# Side-chain substitutions in a minibinder against a Xenorhabdus N-acetyltransferase domain protein

The binder covered a surface formed by a loop rich in proline and charged residues and by the C-terminal helical region of its target, an N-acetyltransferase domain-containing protein from Xenorhabdus khoisanae.

Target sequence: MKLTDLYEVTAKNMLKFRRIDSHQDHFFDLINELYNTAFPLHEQRSNQGRLSILGVDNYYLYALIDVDVFIGFIGAWKFEDFFYIEHIAISSSLRGQGYGKRVLDAFCTKHCKVVLEIDPVVDEISSKRLRFYQQCGFVTYEILHHHPSYHPDREPHELVILSYPEQLSELSYQAFKDCLIHQVMKPAYL

Starting binder, 63 residues: MSEEEIKEIIRKGLEKIQQPLNERAYELKVQAYEEGFTEEIVEKQKIVRAKLKIVLRMKDALD

Predicted starting complex, target first:
């Protein structure tokens, strides 16, 4: 099989996940602009906090690119048994075009076990978000999770944990909590 | 010395005060995850958060 033939087939059918490991990468500015508008302040790291994790070995900041067009980003952590998506956003001008599902399908296919968090269902918008992730193959963990604050002066907030392709076991949930407090959240307090 | 230079000196001083409070806040969050939210841990968290809120208000006042 020729490498050219394989490359053309894969290039035509796949989104590119470009890892950003330097604030000098031009996609870093596009990611920052989207980050600042896509999440409420209490779900955000400070600017310094975002720079501090950029070089961490198991943190992956991906620019999402479809045929040279920036469509969004994923900020994720690689742990021994799963990937944790900390932040995911699609560019506001490109929402509603199916990119969210395409991105998650590709990410979950490549990494096999994925964990993320969403707001509890309290209205139609949060209900639609839950259904979206369920259609992507995610399953809820029934225990209400208290996510530590990115801000040292604030209390934790409640989130619902979802995992792909199956529900987290109790043991996997405890492993997730350990990774969250000791690796994900620690930089916010430095 | 300019006003902006003076504000920067004060900001850096406040950040040095904040750093050990941030570390303490983190240590208490780890304790709560490992030992549970005991009355003693929760009370210590309230004290650290109150101190941090004061420091943050001072930093905001520089603007």

In the starting model, binder helix 1 reached both parts of this surface, while helix 2 lay against the target loop from Pro152 to Glu155. All structures and outcomes were computed, and none was confirmed by experiment. Each variant was made from the best design so far, the incumbent, and compared with it.

## Helix 1 at the target's helical region and loop

Per the model, Y33W probably left affinity about the same. Binder Tyr33 had touched target Pro148 and Ile181 and hydrogen-bonded to the His146 backbone. Tryptophan lost that bond but added contact with target Lys177, perhaps an even trade. Tyrosine was retained.

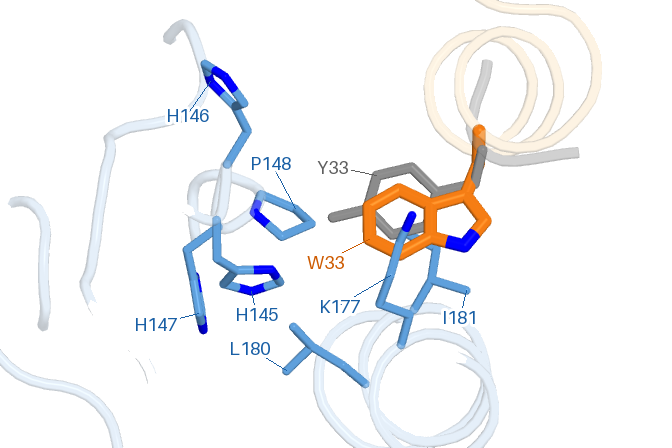
Y33W is shown with the old side chain in gray, the new one in orange and target residues, including His146, Pro148, Lys177 and Ile181, in blue. Only one of the repeated predictions is pictured each time, with dashes for its possible hydrogen bonds; the text goes by what most predictions agree on, which may be fewer bonds.

Scoring A25V suggested poorer binding. Binder Ala25 sat against target Pro152 and Tyr189, and with valine the model found no reliable placement. A branched side chain may have been too bulky for that space.

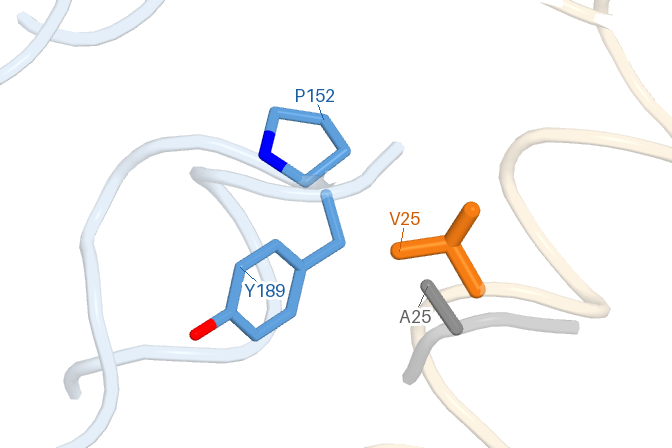
A25V is shown with target Pro152 and Tyr189.

## Helix 2 at the target loop

The variant combining L52S and K53L was predicted to be a much weaker binder than the incumbent. Binder Leu52 had rested on target Pro152 and Asp153, while binder Lys53 hydrogen-bonded to the Asp153 backbone. The variant's position was uncertain. Losing either nonpolar bulk or a hydrogen-bond donor could have been responsible.

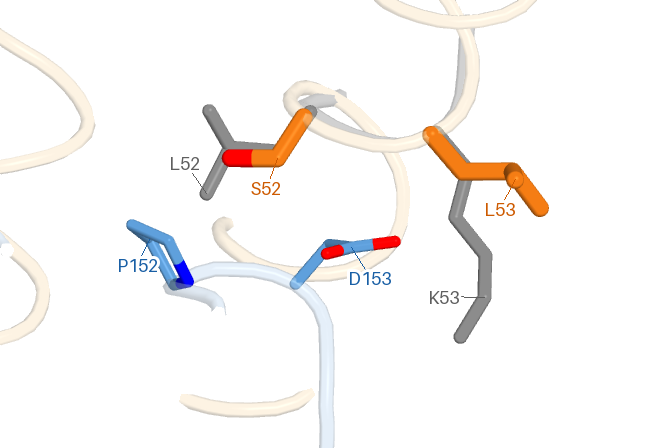
L52S and K53L are overlaid on the earlier design's pose beside target Pro152 and Asp153.

## Helix 1 near the target's C terminus

Y26E greatly weakened predicted binding. Binder Tyr26 had contacted target Ile181, Lys186 and Tyr189 and hydrogen-bonded to the Ile181 backbone. Glutamate gave no dependable complex, plausibly because a shorter, charged side chain could replace neither the ring nor its hydroxyl.

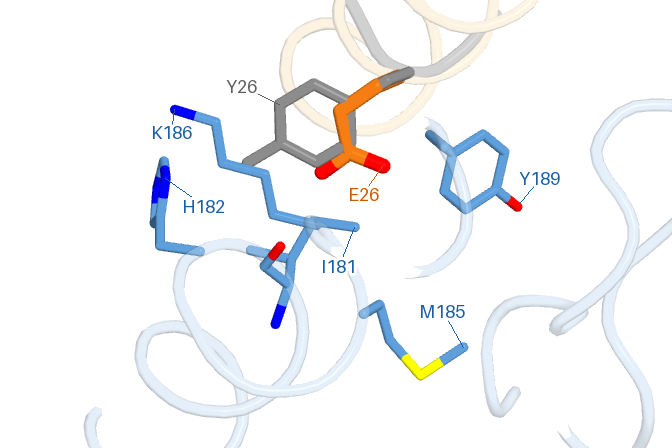
Y26E is overlaid on the earlier design's pose near target Ile181, Lys186 and Tyr189.

According to the model, A25G probably raised affinity, and this variant became the incumbent. Glycine gave up alanine's contacts with target Pro152 and Tyr189. Binder Asn22 exchanged its Pro152 contact for a hydrogen bond to the Tyr189 backbone, binder Glu23 and Tyr26 reached target Leu190, and binder Lys29 lost its bond to the target Arg154 backbone. Together with the valine result, this suggested that less bulk let the helix settle more favorably, despite glycine's usual cost to helix stability.

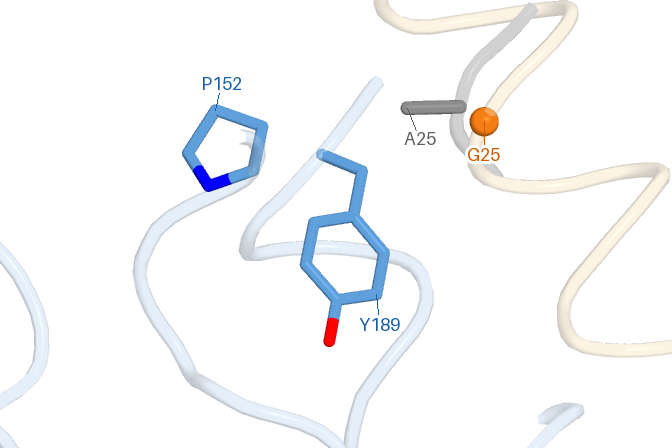
A25G is shown with target Pro152 and Tyr189.

Scoring N22H pointed to far poorer binding. Binder Asn22 had just acquired its bond to the target Tyr189 backbone, and the histidine variant could not be placed reliably. The larger ring may not have reproduced the amide's geometry.

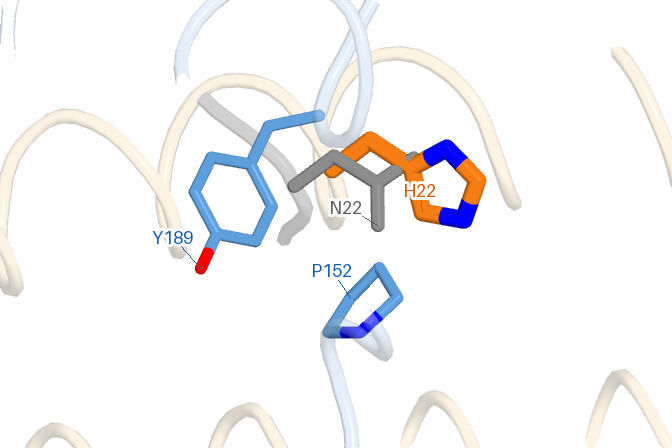
N22H is shown beside target Pro152 and Tyr189.

## The target loop and neighboring strand

The R49M variant was a weaker predicted binder than the incumbent. Methionine touched the same target residues as binder Arg49, namely Asp153, Arg154 and Glu155. The loss may therefore have reflected removal of the charged, hydrogen-bonding guanidinium group near two acidic residues.

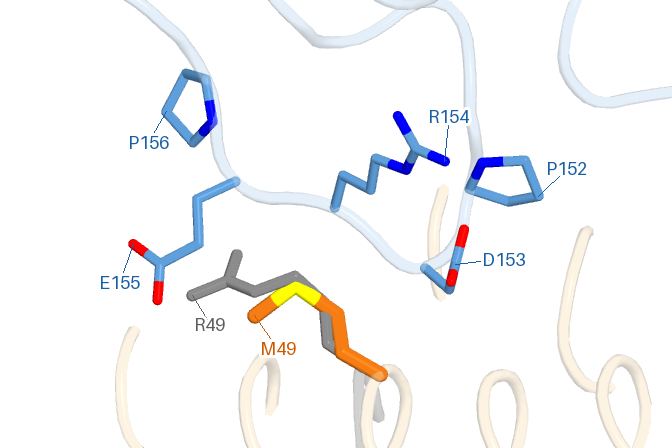
R49M is shown against the target loop from Pro152 to Pro156.

R49H and L56F together sharply weakened modelled binding. Binder Arg49 had spanned target Asp153 to Glu155, and binder Leu56 had also touched Asp153. No trustworthy arrangement emerged. Rigid rings may have fitted this loop poorly, but neither substitution was tested alone.

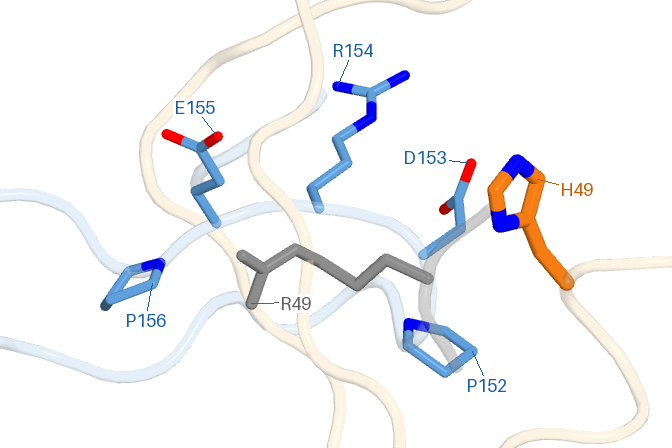
R49H is overlaid on the earlier design's pose beside target Asp153, Arg154 and Glu155.

Per the model, F37S probably lowered affinity by a large margin. Phe37, in a binder loop, had leaned on His146 in a target strand. Serine left the docking uncertain, suggesting that a small polar group could not replace the aromatic contact.

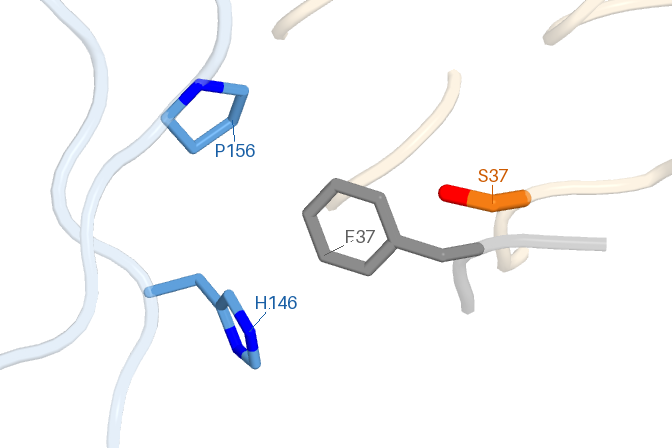
F37S is shown with target His146 and Pro156.

Scoring L52V suggested much poorer binding. Binder Leu52 had covered target Pro152 and Asp153, whereas the valine variant had no well-defined position. Hydrophobicity alone was apparently insufficient, perhaps because valine is shorter and less suited to a helix.

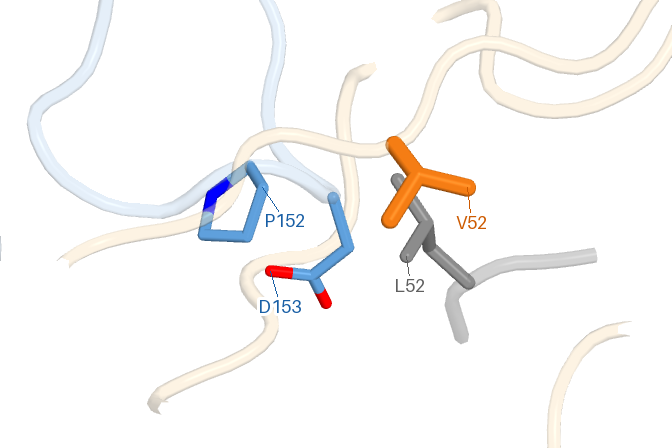
L52V is overlaid on the earlier design's pose with target Pro152 and Asp153.

The R49K variant was computed to bind far more weakly than the incumbent. Lysine kept the positive charge that binder Arg49 presented to target Asp153, Arg154 and Glu155, yet yielded no reliable complex. Alongside R49M, this implied that arginine's reach and guanidinium shape mattered beyond charge alone. The incumbent still carried only A25G.

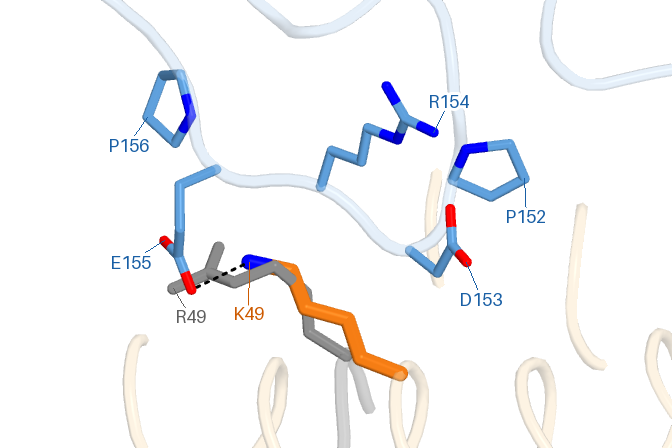
R49K is shown beside target Asp153, Arg154 and Glu155.

## Both binder helices across the site

Y33H with K53R strengthened predicted binding, and both were carried forward. Binder His33 kept contact with target Lys177 and Ile181 and gained a hydrogen bond to Asp178, giving up tyrosine's His146 bond and its contacts with Pro148 and Leu180. Binder Arg53 preserved lysine's interactions with target Asp153. Elsewhere, binder Asn22 regained target Pro152, and binder Phe37 lost target His146. The Asp178 bond offered a plausible explanation, but the gain could not be assigned to either substitution.

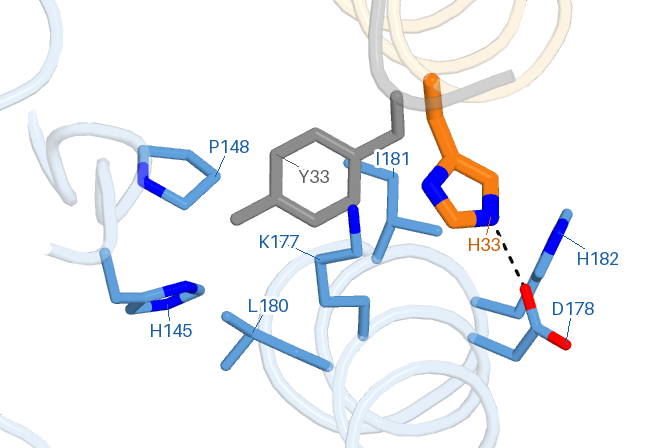
Y33H is shown with target residues including Lys177, Asp178 and Ile181.

The model indicated that Q19H probably reduced affinity greatly. Neither glutamine nor histidine at this position in binder helix 1 touched the target consistently, so the contacts did not explain the result.

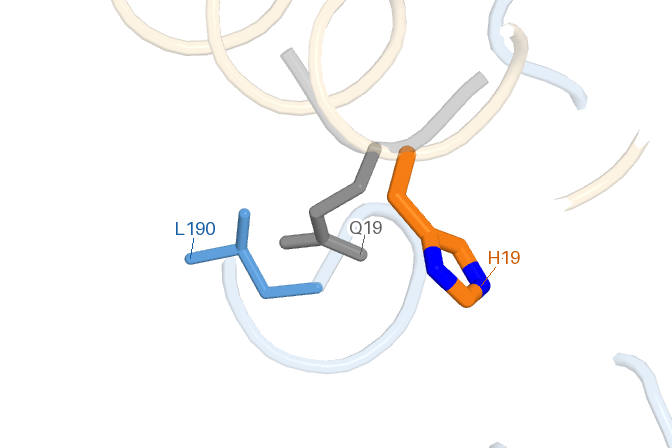
Q19H is shown with target Leu190.

Scoring K29V suggested better binding, and this variant became the incumbent. Valine kept the contacts of binder Lys29 with target Pro148, Ile181 and Tyr189. Binder Phe37 returned to target His146, while binder Tyr26 lost its packing against Ile181 but kept the hydrogen bond. A compact hydrophobic residue probably suited this largely nonpolar patch better than a flexible, charged one.

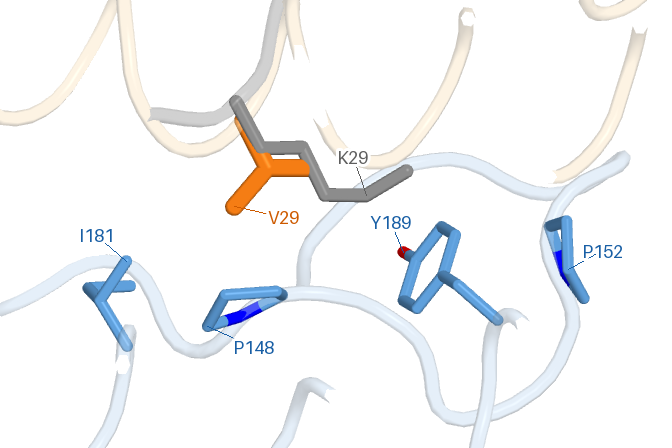
K29V is shown among target Pro148, Pro152, Ile181 and Tyr189.

The variant pairing Y26F with L52S was predicted to be a far weaker binder than the incumbent. It removed the hydroxyl through which binder Tyr26 could bond to the target Ile181 backbone, along with the leucine that covered target Pro152 and Asp153. Its placement was unresolved. The L52V result made position 52 a likely contributor, leaving the cost of Y26F unknown.

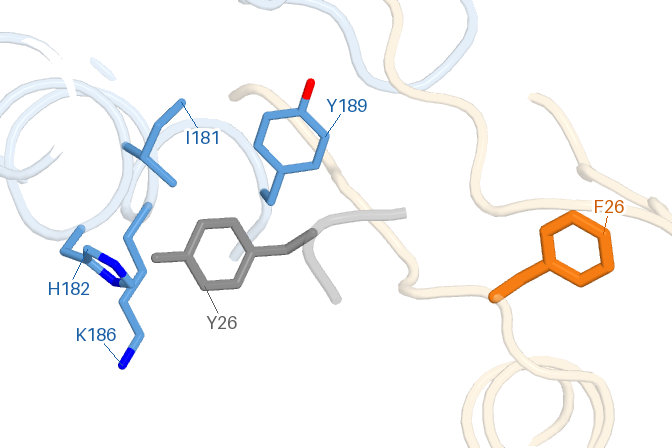
Y26F is overlaid on the earlier design's pose with target Ile181, His182, Lys186 and Tyr189.

Q19H, now made on the incumbent containing Val29, left predicted binding essentially unchanged and was not kept. Again, neither side chain made a persistent target contact. The difference from the earlier result might have reflected the changed background or variability in the prediction.

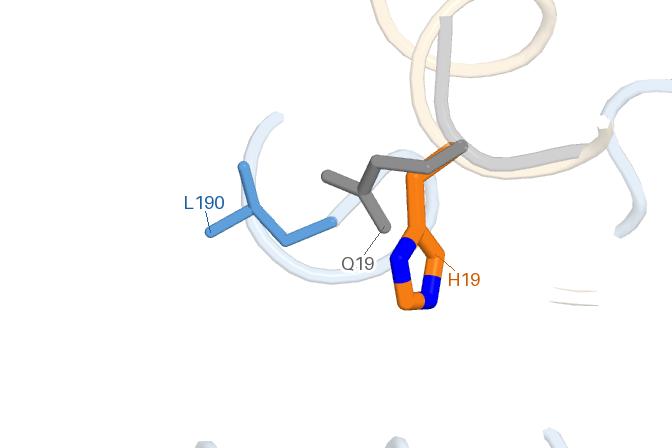
Q19H is drawn alongside target Leu190.

## The interface as a whole

The best design carried A25G, K29V, Y33H and K53R. It was predicted to bind far better than the starting design, and its interface was modelled with confidence.

Final binder: MSEEEIKEIIRKGLEKIQQPLNERGYELVVQAHEEGFTEEIVEKQKIVRAKLRIVLRMKDALD

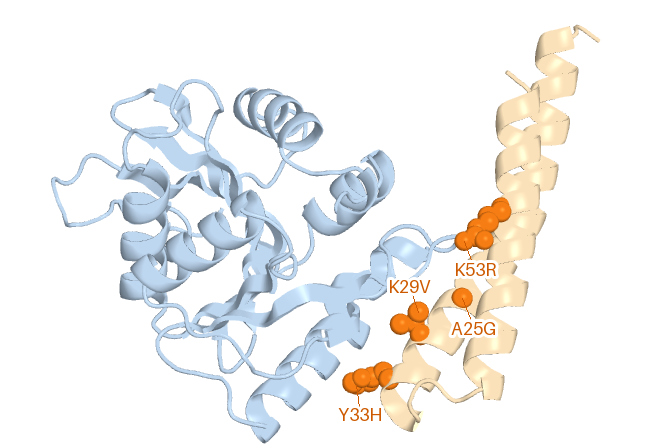
The final complex is shown with the target in pale blue, the binder in pale orange and side chains that differ from the start as orange spheres.

On binder helix 1, the predictions favored asparagine at 22 and minimal bulk at 25, both near target Pro152. They favored tyrosine at 26 against target Lys186 and Tyr189, and a compact hydrophobic residue at 29 among target Pro148, Ile181 and Tyr189. Position 33 accepted several rings, with histidine reaching target Asp178, although its benefit was seen only together with binder Arg53.

In the binder loop, they favored phenylalanine at 37 beside target His146. On helix 2, facing target Pro152 to Glu155, they favored arginine at 49 and leucine at 52, with less direct support for a basic hydrogen-bond donor at 53 and leucine at 56. They disfavored valine at 25, histidine at 22, glutamate at 26 and serine at 37, as well as the seemingly conservative lysine at 49 and valine at 52.